Redesigning a minibinder for a bacterial acetyltransferase

A site that mixes oily and charged side chains poses a chemical problem: covering nonpolar surface is favorable, but stripping water from nearby charges is costly. The target here, [ribosomal protein bS18]-alanine N-acetyltransferase from Lachnospiraceae, presented such a site to a 75-residue minibinder. Every binding verdict came from a predicted interface, so structures and outcomes alike were computed, not measured.

Target sequence: MLEKICKAELSDLQDIAALESEIFSDAWSLKSLEETWNQKNAVIFAAKTEEKIAGYLIIYYVLDEGEIARIATAPSMRRQGAAGQMFQELVAFCEEQQITRIMLEVREGNKAARRFYEKCGFTEDGIRKNYYENPQENAILMSKNL

Starting binder: MKKPPPKTLEELEEFLEELKKEAEEEGIKNLDPIALYKLSQKWEDELEEQISGLSEPLKIRIRVAVRVYFREKNQ

Folding the sequences together gives this model.
């Protein structure tokens, strides 16, 4: 049962790194997560249950623009609304920080994620060819005004 | 100790210099994000090529900073 969305604590990063390795062929290292956690212009949100991390969202921002680096849900916890709840928390954070536009990249073939972003109000801006590896794949560029 | 996010164009230029220095530490020499401004029609492709060897966190930091820099220079 999902209990809360909050900013990740340093102690959460090992679990997030484990999820990264489970989910992505191009997983971020624990070192990269720690560097991100320490940035003033970045936030890691975590979706938590009593027992574990159900998902996480990573955003970097400069002035009024942000870029979502990751949104991920643990495979065992999918379809429990974690991604939507993390996005709602992100929107609240963006309002607080006066971030008015957010952008992301997504694998061209990831239809579920693309539909999720469209429901969140993102639109397609273009394609970045062969952006992803393992397998090689185009990225769809998407953005949302807030 | 980390700096707060830039709030002015001058602070953003300083932030870009910090990012260039970090890129040099990761082995990418002569990154010139401001020079991409002259190539505005293709700047995203040129930037992605220049930063392709960097860690993902640094790539994203540079991408966001460069995008905002170009927007601010065009005001």
């Amino acid at each position: 049962m999902l209990e809360k969305i909050c900013k990740a604590e340093l102690s959460d990063l090992q679990d997030i790194a484990a999820l990264e390795s489970e989910i992505f062929s191009d997983a971020w290292s624990l070192k990269s997560l720690e560097e991100t956690w320490n940035q003033k212009n970045a936030v890691i949100f975590a979706a938590k249950t009593e027992e574990k991390i159900a998902g996480y969202l990573i955003i970097y921002y400069v002035l009024d623009e942000g870029e979502i680096a990751r949104i991920a849900t643990a495979p065992s916890m999918r379809r429990q609304g974690a991604a939507g709840q993390m996005f709602q928390e992100l929107v609240a954070f963006c309002e607080e920080q006066q971030i008015t536009r957010i952008m992301l990249e997504v694998r061209e073939g990831n239809k579920a994620a693309r539909r999720f972003y469209e429901k969140c109000g993102f639109t397609e801006d273009g394609i970045r060819k062969n952006y992803y590896e393992n397998p090689q794949e185009n990225a769809i560029l998407m953005s949302k005004n807030l | 100790m980390k700096k707060p996010p830039p709030k002015t164009l001058e602070e953003l230029e300083e932030f870009l210099e910090e990012l260039k220095k970090e890129a040099e530490e990761e082995g990418i020499k002569n990154l010139d994000p401001i020079a991409l401004y002259k190539l505005s029609q293709k700047w995203e492709d040129e930037l992605e090529e220049q930063i392709s060897g960097l860690s993902e966190p640094l790539k994203i930091r540079i991408r966001v900073a460069v995008r905002v820099y170009f927007r601010e220079k065009n005001q």

Each candidate made one or more swaps in the parent, the best binder so far. Initially, the binder's fourth helix supplied most contacts, helped by its third helix and N-terminal loop.

With arginine 61 to phenylalanine and valine 68 to isoleucine in place, the binder was predicted to bind far worse. On the parent's fourth helix, Arg61 had hydrogen-bonded to target Gln39, while Val68 rested against target Val62, Leu63 and Glu65. The candidate could not be placed reliably, and neither swap could be blamed alone.

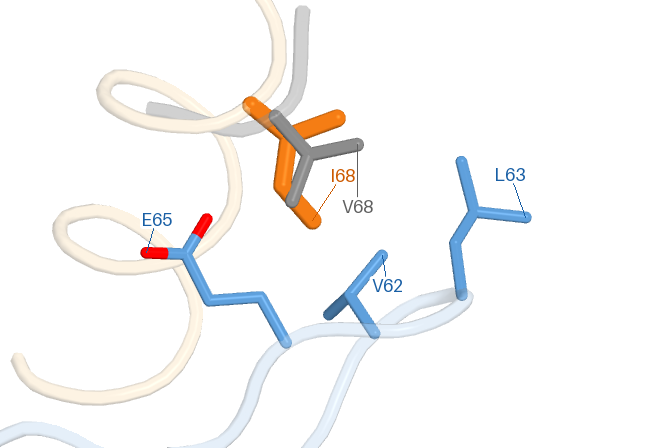
Valine 68 to isoleucine, with the old side chain gray, the new one orange, and target Val62, Leu63 and Glu65 blue. Here and below, any dashes link polar atoms that lie close in one sampled model; the text counts only contacts that most of the models share.

The candidate carrying glutamate 56 to aspartate roughly matched the parent in predicted binding. The shorter acid, also on the fourth helix, still lay against target Trp28 and added a hydrogen bond to it. That bond brought no evident advantage, and the parent stayed.

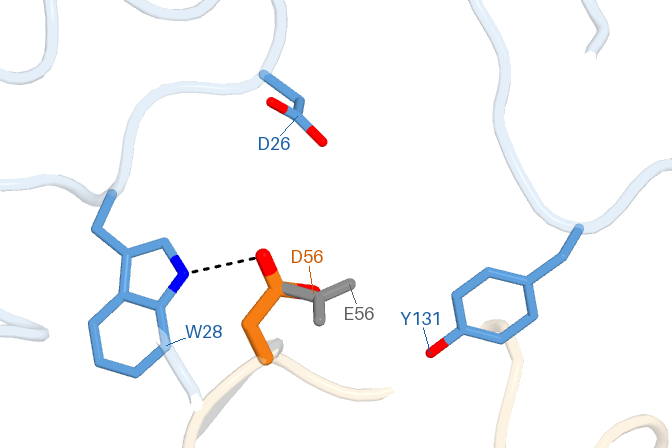
Glutamate 56 to aspartate, with target Asp26, Trp28 and Tyr131.

For glutamate 44 to glutamine, proline 57 to tyrosine and valine 68 to tryptophan, the computed verdict was detrimental. The swaps removed a third-helix charge paired with target Arg128 and put large rings where compact residues had met target Trp28 and Val62. Crowding was plausible, but no dependable structure emerged to show it.

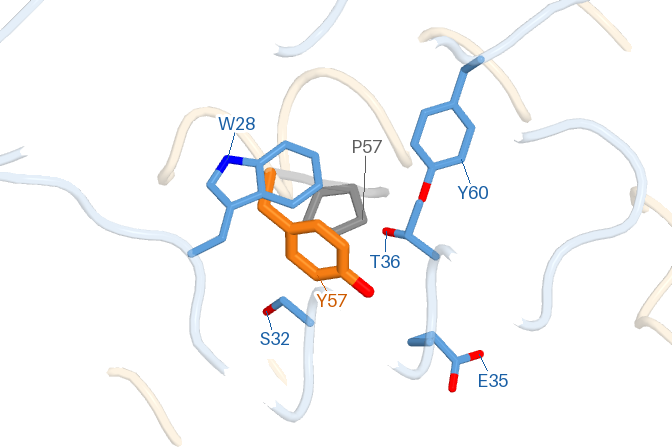
Proline 57 to tyrosine, with target Trp28, Ser32 and Glu35.

The predicted change in binding for arginine 61 to lysine was an increase. Lysine kept the contact with target Tyr60 but let go of target Gln39, and binder Lys2 stopped leaning on target Asn38. These losses did not explain the gain. This candidate became the parent.

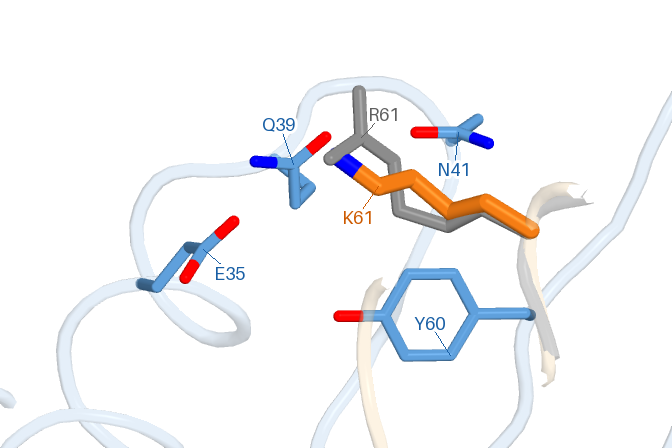
Arginine 61 to lysine, with target Gln39 and Tyr60.

Swapping phenylalanine 15 to tyrosine, isoleucine 60 to lysine and valine 68 to tryptophan made the modelled binder far less sticky, with no trustworthy placement. Binder Phe15, on the first helix, had only grazed the target, whereas Ile60 had nestled among target Trp28, Tyr60, Glu67 and Ala69. Burying a charge there may have been costly, as may the bulk at position 68.

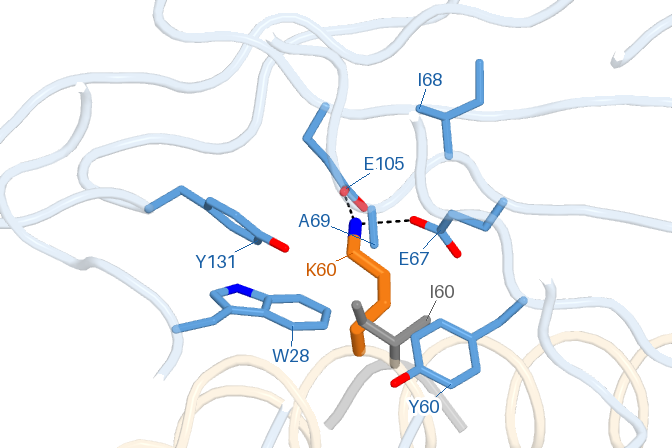
Isoleucine 60 to lysine, with target Trp28, Tyr60, Glu67 and Ala69.

With proline 57 to histidine, lysine 61 to proline and arginine 67 to methionine, the binder was expected to bind far worse. Methionine could not replace binder Arg67's salt bridges to target Glu65 and Glu67, and a mid-helix proline may have distorted the fourth helix. The complex was too uncertain to confirm either explanation.

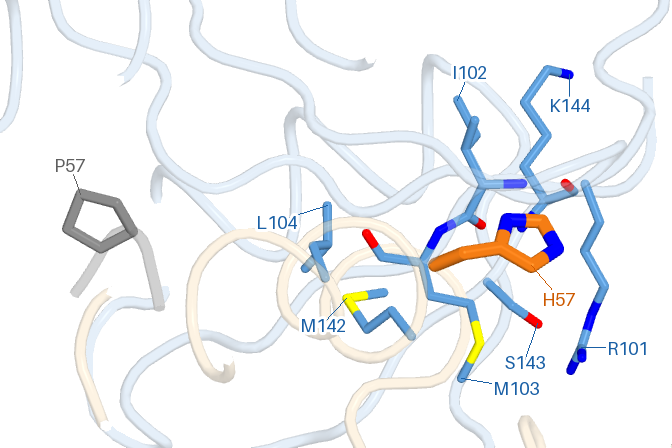
Proline 57 to histidine, laid onto the earlier design's pose, with target Arg101, Met103 and Met142.

The candidate carrying methionine 1 to glutamine, leucine 12 to valine and lysine 61 to arginine was predicted to underperform the parent. Position 1 still made no lasting contact, Val12 on the first helix settled against target Leu63, and Arg61 regained its hydrogen bond to target Gln39. The result agreed with the earlier preference for lysine, though the other swaps may have contributed.

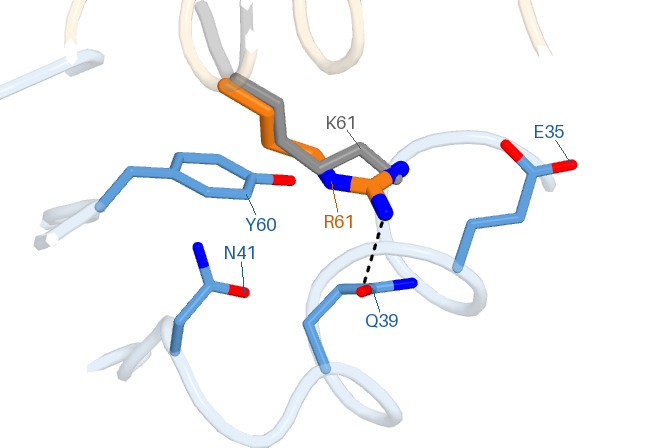
Lysine 61 to arginine, with target Gln39 and Tyr60.

For proline 57 to histidine with valine 68 to arginine, the computed verdict was strongly detrimental. Binder Pro57 had touched target Trp28 and Ser32, and Val68 had covered target Val62 and Leu63. Larger, polar replacements probably suited these contacts poorly, although their arrangement remained unresolved.

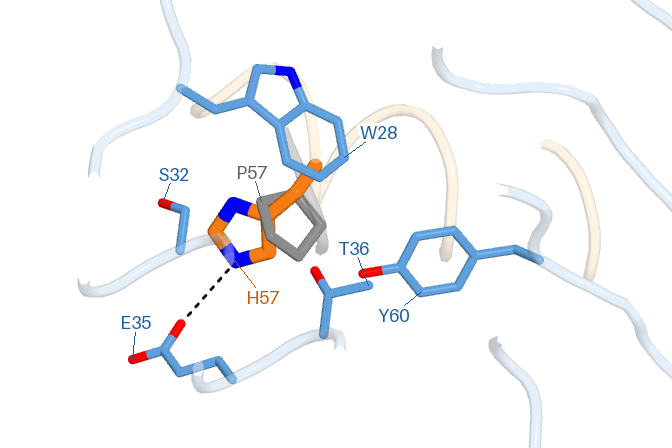
Proline 57 to histidine, with target Trp28, Ser32 and Glu35.

The predicted effect of proline 5 to isoleucine was a decrease in binding. This loop position kept its contacts with target Lys40 and Asn41 and added target Tyr61. The contacts left the decline unexplained, a reminder that touching more surface need not help.

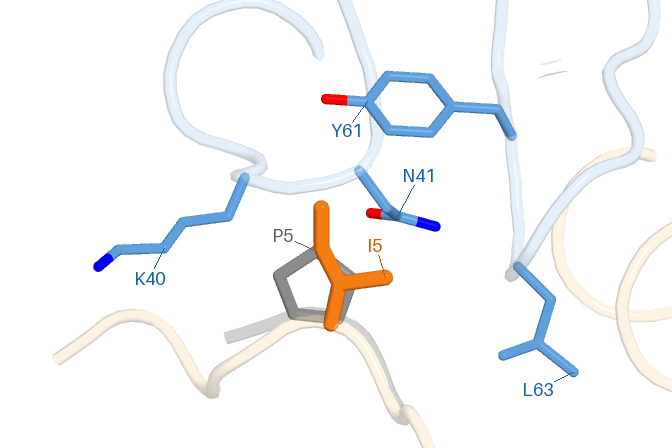
Proline 5 to isoleucine, with target Lys40, Asn41 and Tyr61.

Swapping glutamate 56 to isoleucine and arginine 71 to asparagine left the modelled binder less sticky. Ile56 still met target Trp28, but position 71, farther along the fourth helix, traded salt bridges with target Asp64 and Glu65 for a hydrogen bond to the latter. Binder Glu72 now lay near target Asp64, and Ile60 lost touch with target Glu67. Poorer charge pairing was one plausible cause.

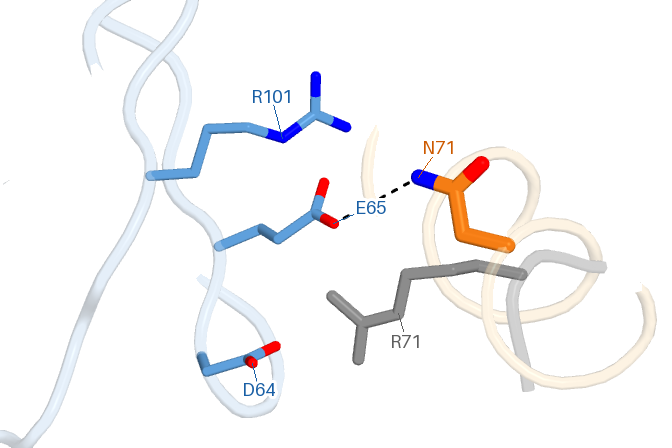
Arginine 71 to asparagine, with target Asp64, Glu65 and Arg101.

With glutamate 48 to arginine in place, the binder was predicted to bind about the same. This third-helix position exchanged a salt bridge with target Arg128 for one with target Glu105. Binder Glu44 and Asp45 paired with Arg128 instead, perhaps offsetting the new positive charge beside it. The swap was not kept.

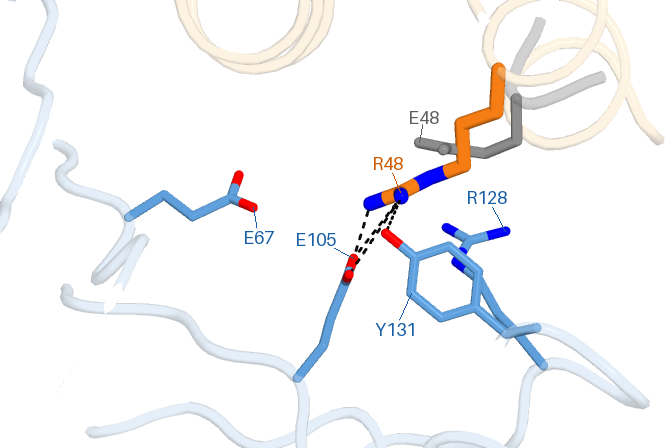
Glutamate 48 to arginine, with target Glu105 and Arg128.

The candidate carrying valine 68 to lysine fell far short of the parent in predicted binding and found no convincing fit. Although target Glu65 offered an opposite charge, valine's compact, nonpolar contact with target Val62 and Leu63 apparently mattered more.

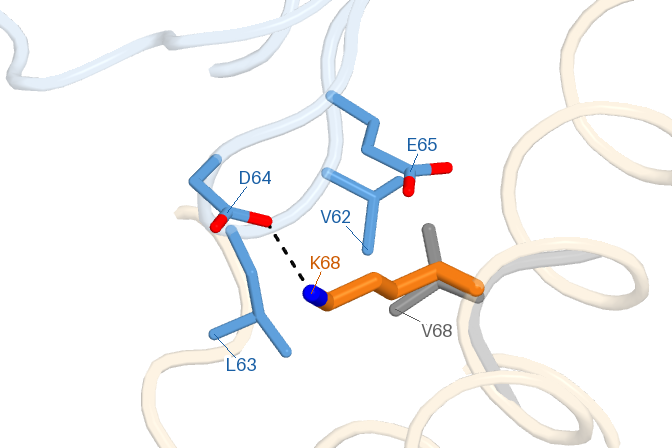
Valine 68 to lysine, with target Val62, Leu63, Asp64 and Glu65.

For proline 57 to serine, the computed verdict was unfavorable. Serine still touched target Trp28 but lost target Ser32, while binder Lys2 picked up target Gln39. Proline's ring may have filled this spot better or steadied the early part of the helix.

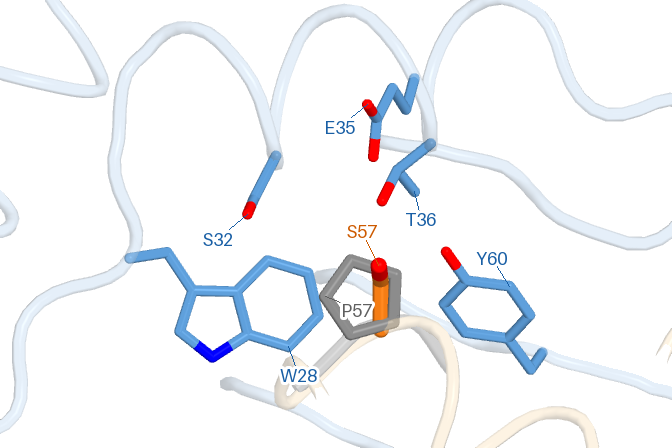
Proline 57 to serine, with target Trp28 and Ser32.

The predicted change for lysine 3 to threonine, proline 5 to leucine and proline 6 to tyrosine was weaker binding. In this loop, position 3 lost its faint touch on target Lys40, Leu5 retained only target Asn41, and position 6 still just brushed target Val62 and Leu63. Removing both prolines may also have loosened the loop.

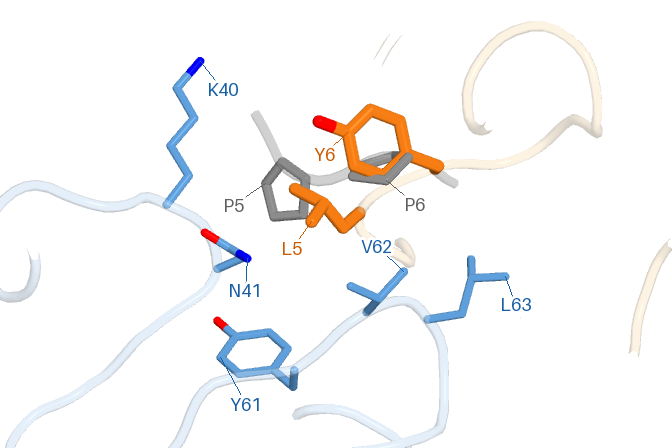
Proline 5 to leucine and proline 6 to tyrosine, with target Lys40, Asn41, Val62 and Leu63.

Swapping proline 5 to histidine and isoleucine 60 to methionine made the modelled binder stickier. His5 left target Lys40 and spread across target Asn41, Tyr61, Val62 and Leu63. Both His5 and the backbone of binder Pro6 hydrogen-bonded to that leucine's backbone. Met60 kept isoleucine's neighbors, while binder Arg63 lost its salt bridges. A better-anchored loop or methionine's flexible fit could have been responsible, and both swaps entered the parent.

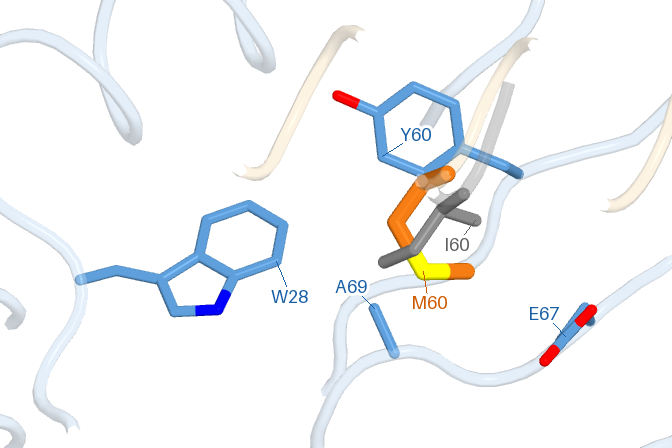
Isoleucine 60 to methionine, with target Trp28, Tyr60, Glu67 and Ala69.

With glutamate 44 to arginine, glutamate 56 to arginine and arginine 67 to aspartate, the binder was predicted to bind better. Arg56 stayed against target Trp28 and hydrogen-bonded to the backbone of target Asp26, while binder Val64 gained contact with target Tyr60 and Glu67. Yet position 67 lost its salt bridges, and each new residue approached a like charge: Arg44 near target Arg128, Arg56 near target Arg70, and Asp67 near target Glu67 and Glu105. The contacts explained the gain only partly. All three swaps were kept.

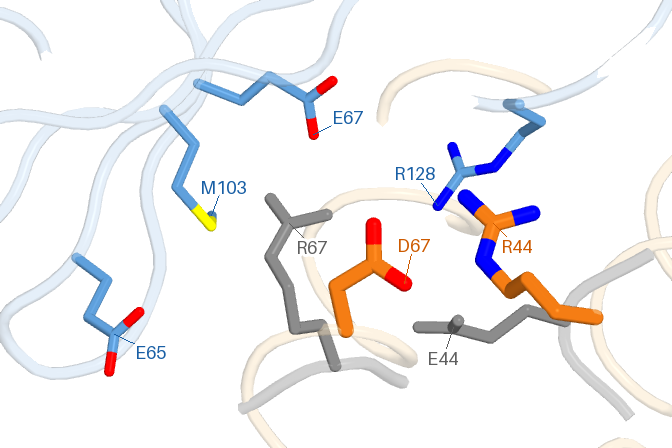
Arginine 67 to aspartate and glutamate 44 to arginine, with target Glu65, Glu67, Met103 and Arg128.

That candidate was the best overall, with a confidently modelled interface and far better predicted binding than the start. It carried His5, Arg44, Arg56, Met60, Lys61 and Asp67.

Final binder: MKKPHPKTLEELEEFLEELKKEAEEEGIKNLDPIALYKLSQKWRDELEEQISGLSRPLKMKIRVAVDVYFREKNQ

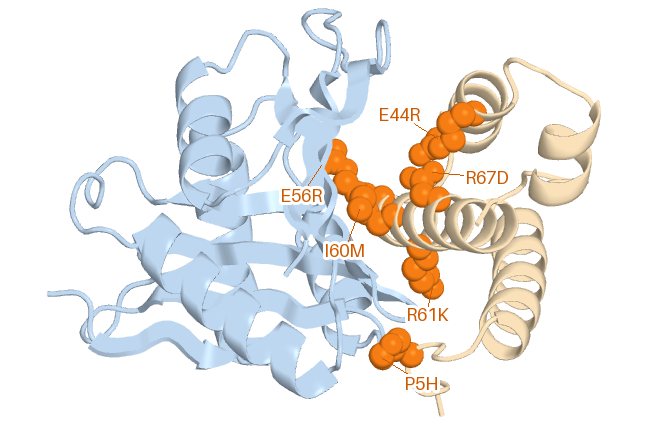
The final complex, with the target pale blue, the binder pale orange and side chains that differ from the start as orange spheres.

The predictions favored an intact fourth helix with a closely fitted nonpolar face: Pro57 by target Ser32, Met60 against target Trp28 and Tyr60, and Val64 and Val68 around target Val62. They preferred lysine to arginine at binder position 61. The best design also kept Arg71 paired with target Glu65 and reached the target's backbone through His5 and Arg56, though neither of those swaps was tested alone.

The predictions argued against serine at binder position 57, isoleucine at 5 and especially lysine at 68. Salt bridges near target Arg128 and Glu67 appeared negotiable, whereas every candidate that replaced Pro57 or Val68 fared worse. The favored approach was to preserve those compact side chains and vary the polar contacts around them.